# Mutating a minibinder against bacterial HU-beta

The binder covers a broad surface of HU-beta, a bacterial DNA-binding protein: the N-terminal helices, a largely hydrophobic face of the beta sheet, part of the basic arm that extends from it, and the short C-terminal helix. The binder itself has 68 residues in three helices.

Target sequence: MNKSELIDIIASKAEISKAAAGRAVEAITSGITDALAKGDTVTLVGFGTFDVRERAARKGRNPKTGVEIDIAASKVPGFRAGKTLKEAVNK

Starting binder: SEEERREAGAILKIFFLAMARYARMQARKNGDEEFLEEVEKFVQEMESLFETDDYAKAVEVMEEFSDQ

Structure prediction before any mutation:
Amino acid sequence: MNKSELIDIIASKAEISKAAAGRAVEAITSGITDALAKGDTVTLVGFGTFDVRERAARKGRNPKTGVEIDIAASKVPGFRAGKTLKEAVNK
Amino acid sequence: SEEERREAGAILKIFFLAMARYARMQARKNGDEEFLEEVEKFVQEMESLFETDDYAKAVEVMEEFSDQ
């Protein structure tokens, strides 16, 4: 499934235009991203939970140059699939 | 039903896009090129799985990425 197919499914299911479905996809994507940026969890009951996890400060290597660099502690996304989603995709 | 599976796949695609967007944003914000490369490998794998509609594996890969 590509983004165009995703938009088509939403437009058909919600009975809205493809343009409106595209705006809904962006709104949901940025909404989850913005919530994580604030340190919030996002729970969609049955479908999944997003949280923010910590990645410790470390010594890394620039993969383009091979030069060792200091990498600050950072935040990364976590995801756990819910039961409804797992059942729907696994049968 | 196959309709239910495709609807779940659509939801999963949205979740992937949000996860990828946040991961890229954080990697770039921190200048973490090694993590950005990890994120781009994750994205390439997920895009391949969505191309073949392998949503069960896509869920596994998303959870594995978050467990690293």
């Amino acid at each position: 499934m590509n983004k165009s197919e995703l938009i088509d499914i939403i437009a058909s299911k919600a009975e809205i235009s493809k343009a409106a479905a595209g705006r809904a996809v962006e709104a949901i994507t940025s909404g989850i991203t913005d919530a994580l940026a604030k340190g919030d969890t996002v729970t969609l009951v049955g479908f999944g939970t997003f949280d923010v996890r910590e990645r410790a400060a470390r010594k890394g290597r620039n993969p383009k140059t091979g030069v060792e660099i200091d990498i600050a502690a950072s935040k990364v996304p976590g995801f756990r699939a819910g039961k409804t989603l797992k059942e729907a995709v696994n049968k | 039903s196959e309709e239910e599976r495709r609807e779940a796949g659509a939801i999963l695609k949205i979740f992937f896009l949000a996860m990828a967007r946040y991961a890229r944003m954080q990697a770039r914000k921190n200048g973490d090129e090694e993590f950005l490369e990890e994120v781009e490998k994750f994205v390439q794998e997920m895009e391949s799985l969505f191309e073949t509609d392998d949503y069960a594996k896509a869920v596994e890969v998303m959870e594995e990425f978050s467990d690293q």

All structures and changes in binding described here are computed predictions, not measurements. Each mutation is made in the binder and judged against the baseline, the best design up to that point.

## Trial 1: F35D

With F35D applied, binding to the target is predicted to hold steady. In helix 2, the phenylalanine lies against target R55 and V76. Aspartate gives up that packing and pairs with target R58, while binder D32 loses its own salt bridge to that arginine. The exchange appears roughly even, and F35 stays.

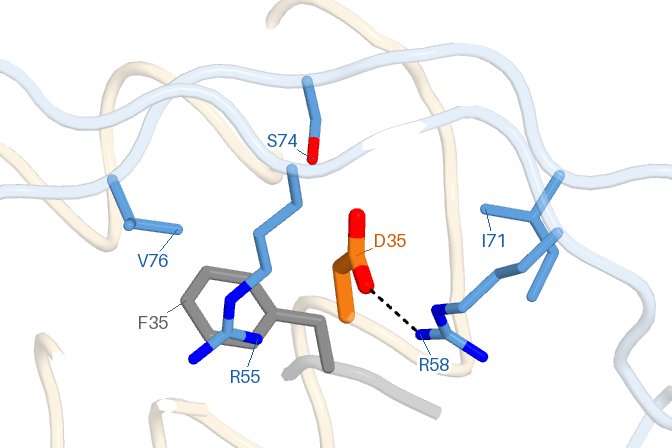
F35D, with the old side chain in gray, the new one in orange, and target R55, R58, I71, S74 and V76 in blue. In every panel, a dashed line is a polar contact in that particular model; only those that persist from model to model count as bonds in the text.

## Trial 2: A10M

Placed in the baseline, A10M seems unfavorable to predicted binding. This helix 1 alanine fits against target M1 and I9. Methionine reaches target L6 as well, but binder E7 loses its packing and salt bridge with target K13, and binder Y55 leaves target M1. The longer side chain probably unsettles its neighbors, and A10 is retained.

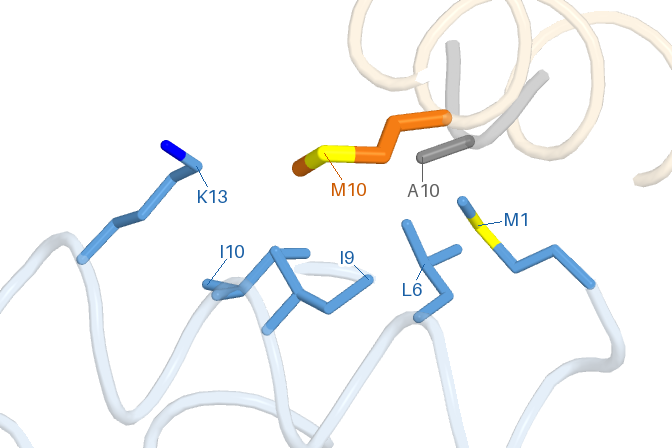
A10M beside target M1, L6, I9, I10 and K13.

## Trial 3: F35W

The F35W variant shows essentially unchanged binding in the prediction. Tryptophan covers target R55 and V76, as phenylalanine does. Elsewhere, binder F65 gains contact with target P77, and binder E38 loses its salt bridge to target R55. The larger ring brings no net benefit and is not kept.

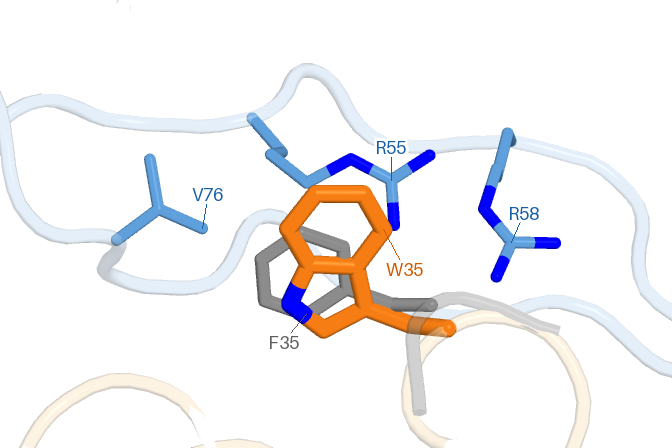
F35W with target R55, R58 and V76.

## Trial 4: S66W

It would seem that S66W leaves the computed affinity lower. Near the end of helix 3, serine sits against target G78 and hydrogen-bonds to the backbone of target F79, while its own backbone bonds to target R53. Tryptophan rests on target P77 and G78 but makes neither bond. Its added surface apparently cannot replace those polar contacts, so S66 stays.

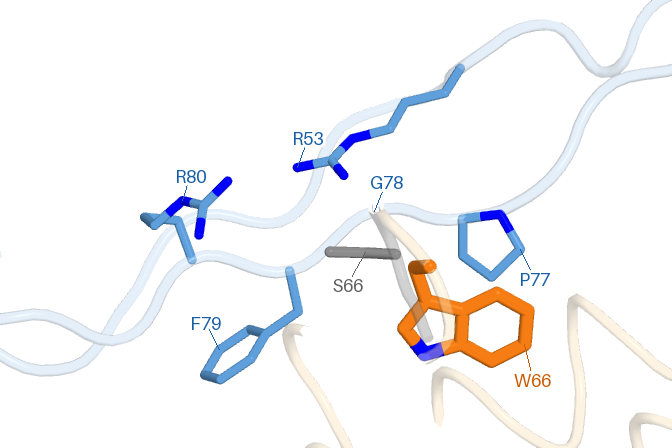
S66W beside target R53 and the stretch from P77 to R80.

## Trial 5: E63F

For E63F, predicted affinity goes down. From helix 3, the glutamate forms salt bridges with target R80 and K86 and a hydrogen bond to the backbone of target A81. Phenylalanine can do none of this and only grazes target F79; binder D67 also loses its pairing with target R53. This basic patch seems to need the carboxylate, and E63 is kept.

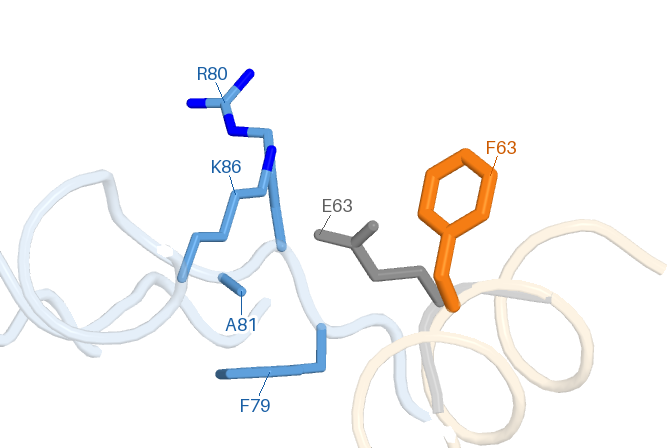
E63F among target F79, R80, A81 and K86.

## Trial 6: Y22F

The Y22F variant is predicted to bind about as well as the baseline. The helix 1 tyrosine lies among target T33, L36, A37, V76 and P77. Phenylalanine preserves these contacts and adds target K75, suggesting that the ring does most of the work and the hydroxyl is dispensable. With nothing gained overall, Y22 remains.

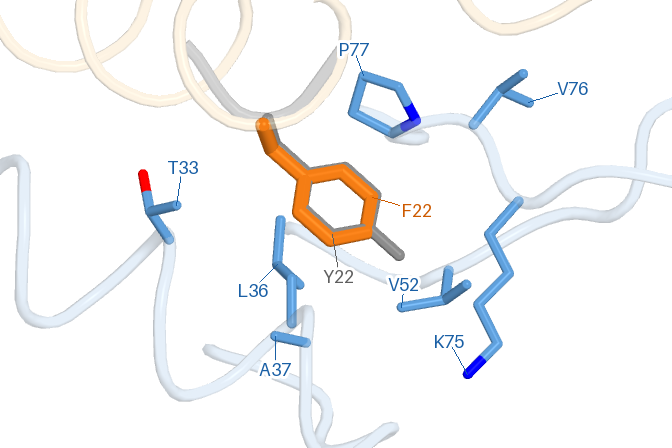
Y22F with target T33, L36, A37, K75, V76 and P77.

## Trial 7: A18M

With A18M applied, binding is expected to weaken. Alanine in helix 1 sits against target T29 and I32, with a backbone hydrogen bond to target T33. Methionine extends to target I28 and F50, but that bond disappears, and binder K13 and I14 lose contact with target N2 and I28, respectively. As at position 10, extra bulk may disturb how the helix seats, and the alanine stays.

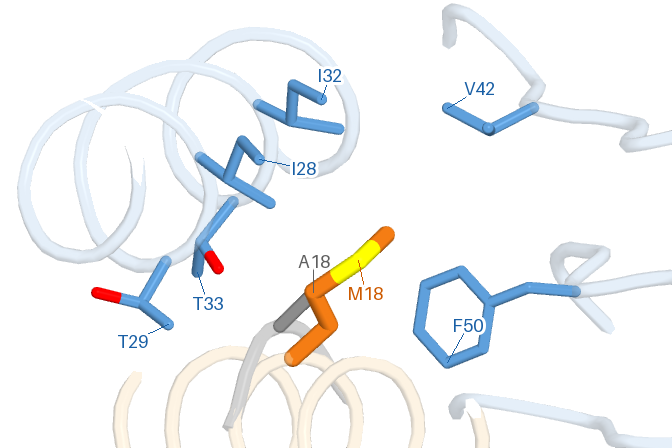
A18M among target I28, T29, I32, T33 and F50.

## Trial 8: Y22R

In the baseline, Y22R appears to work against modelled binding. Arginine keeps most of the tyrosine's partners but loses target V76, and new contacts from binder Q26 and N30 to target S74 do not compensate. Since phenylalanine is tolerated, the likely explanation is that this mostly nonpolar site prefers a ring to a flexible, charged chain. The mutation is dropped.

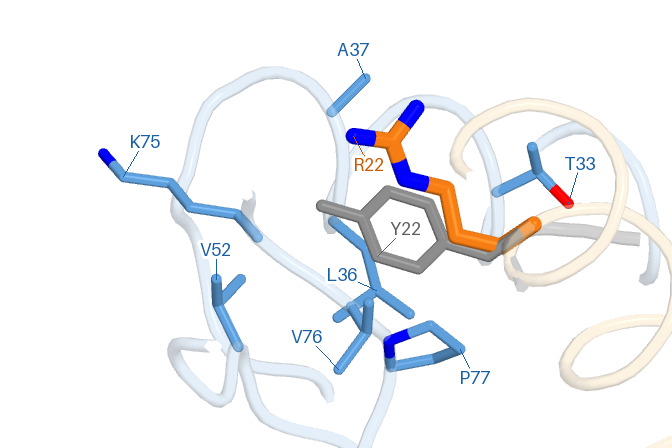
Y22R with target T33, L36, A37, V76 and P77.

## Trial 9: S66H

The S66H variant shows little change in computed binding. Like tryptophan, histidine loses the hydrogen bond to the target F79 backbone, but it still bonds to target R53 and packs against both that arginine and target G78. A ring may therefore be acceptable here if a polar link to R53 survives. The baseline keeps serine.

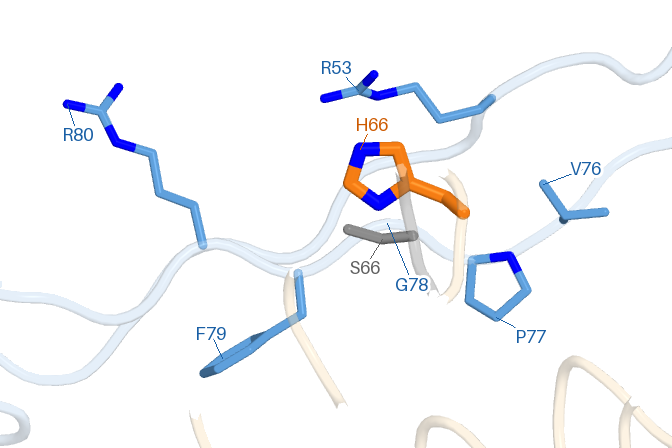
S66H beside target R53 and the stretch from V76 to R80.

## Trial 10: E33D

E33D seems to leave predicted affinity where it was. At the start of helix 2, either acid touches P63 in a target loop, and no other contact changes. Shortening the side chain while keeping its charge appears to matter little, so E33 remains.

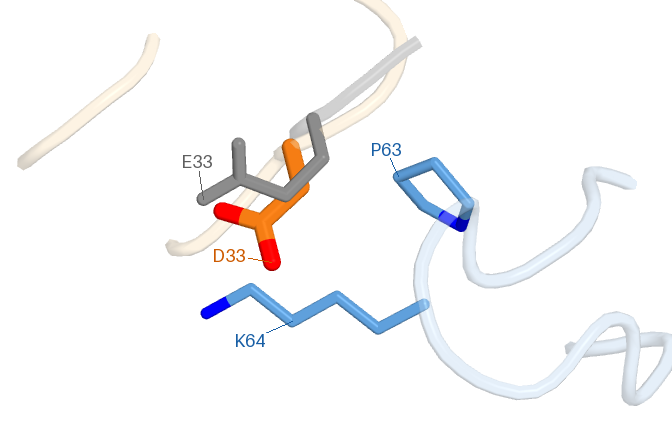
E33D near target P63 and K64.

## Trial 11: M19Y

For M19Y, predicted affinity goes up. The helix 1 methionine meets P77 and F79 on the target's sheet. Tyrosine keeps both, adds target F50 and G78, and hydrogen-bonds to the P77 backbone. Binder E63 and S66 also gain packing against target F79, although binder A18 loses its backbone bond to target T33.

Tyrosine plausibly suits this site because its ring covers a hydrophobic surface while its hydroxyl can satisfy an exposed backbone group. M19Y joins the baseline.

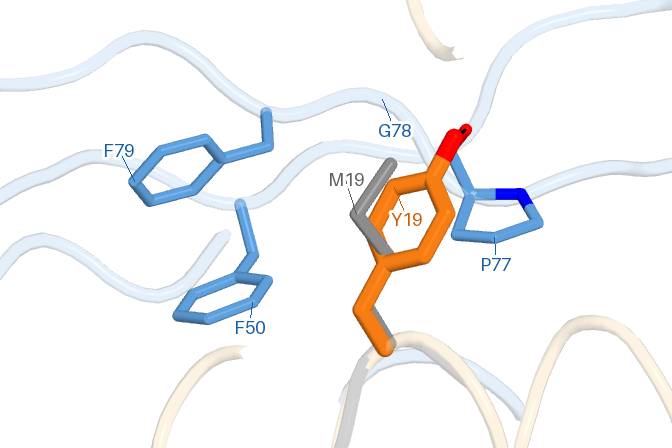
M19Y with target F50, P77, G78 and F79.

## Trial 12: F35Y

The F35Y variant is predicted to be a stronger binder than the M19Y baseline. The ring still lies against target R55 and V76, so the contact changes are elsewhere: binder Q26 gains a hydrogen bond to the target K75 backbone, and binder S66 loses its packing with target F79.

The hydroxyl may suit the polar surroundings and help the target's arm settle, but it has no direct hydrogen-bond partner on the target to support that idea. The baseline becomes M19Y+F35Y.

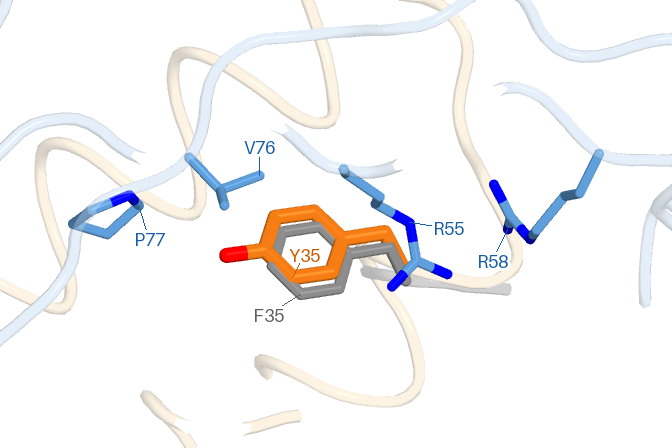
F35Y with target R55, R58, V76 and P77.

## Trial 13: Q26Y

With Q26Y applied, predicted binding falls sharply. Late in helix 1, glutamine both packs against target K75 and bonds to its backbone. Tyrosine hardly reaches that lysine, and binder N30 and R5 lose contact with target S74 and V89, respectively. The slim amide probably holds this strand in a way that a bulky ring cannot, and Q26 stays.

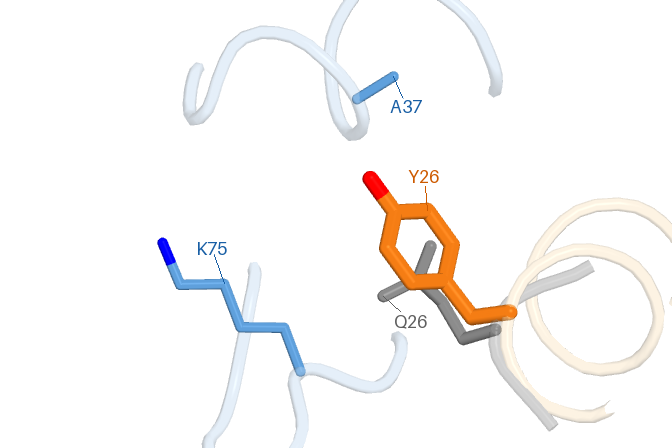
Q26Y near target A37 and K75.

## Trial 14: Y35I

Placed in the baseline, Y35I seems highly unfavorable to computed binding. Isoleucine retains target R55 but loses target V76. Binder Y22 also leaves V76, binder Q26 loses its bond to target K75, and binder N30 separates from target S74.

Losing V76 at this position cannot be the whole explanation, since aspartate does so without penalty in the earlier baseline, perhaps helped by its salt bridge. Isoleucine offers neither a ring nor a charge, and seems to loosen the hold on the whole strand. Y35 is kept.

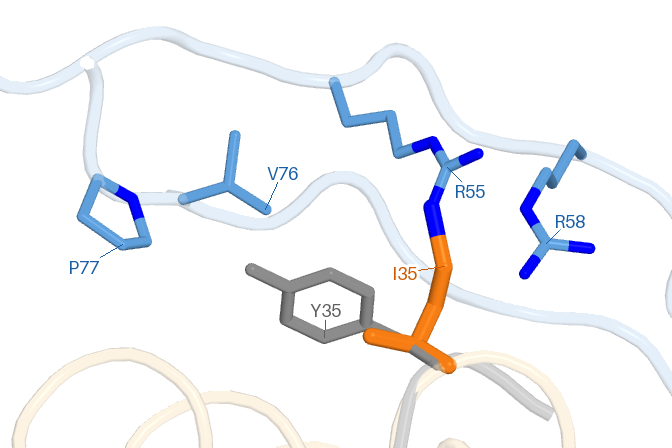
Y35I with target R55, R58, V76 and P77.

## Trial 15: S1W

The S1W variant shows much poorer predicted binding. At the binder's N-terminus, serine and tryptophan alike only brush target K91, and no contacts change elsewhere. The contacts do not explain this large drop. S1 remains.

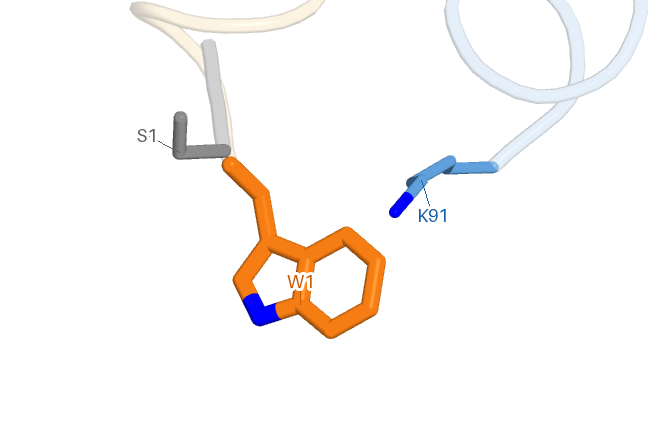
S1W near target K91.

## Trial 16: E4I

It would seem that E4I leaves the modelled affinity higher. Early in helix 1, glutamate forms a salt bridge with K91, the target's last residue. Isoleucine trades this for packing against A88 in the target's C-terminal helix. An ion pair at a presumably mobile chain end may be worth less than a nonpolar contact with a helix. E4I is carried forward.

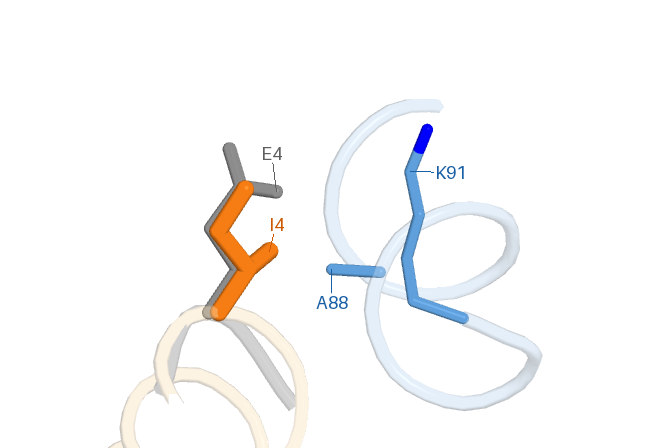
E4I beside target A88 and K91.

## The final design: E4I+M19Y+F35Y

The best design overall is E4I+M19Y+F35Y. It is predicted to bind far better than the starting binder, and its interface is modelled with confidence.

Final sequence: SEEIRREAGAILKIFFLAYARYARMQARKNGDEEYLEEVEKFVQEMESLFETDDYAKAVEVMEEFSDQ

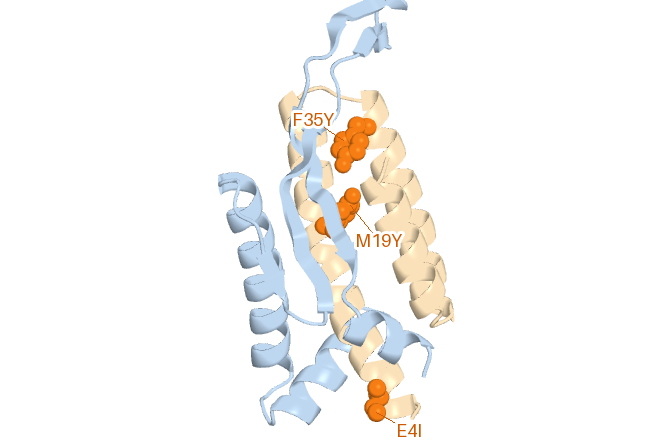
The final complex, with the target in pale blue, the binder in pale orange, and the side chains from E4I+M19Y+F35Y as orange spheres.

## What HU-beta wants from a binder

The predictions favor a largely hydrophobic face on helix 1, with side chains sized to their sites. Binder I11, I14 and F15, which are not varied here, cover nonpolar target residues including L6, F47 and F50. Around them, the preferences are for isoleucine at position 4 against target A88, tyrosine at 19 against the sheet, and an aromatic ring rather than arginine at 22. Alanine does better than methionine at 10 and 18, even though methionine touches more of the target.

Along the target's arm, the predictions favor tyrosine at binder position 35, against target R55 and V76, and glutamine at 26, bonded to the target K75 backbone. In helix 3 they favor glutamate at 63, facing target R80 and K86, and a residue at 66, such as serine or histidine, that preserves a hydrogen bond to target R53.

The changes to avoid, on these predictions, are large rings that remove the polar contacts at binder positions 26, 63 and 66, isoleucine at 35 and, for reasons that remain unclear, tryptophan at 1.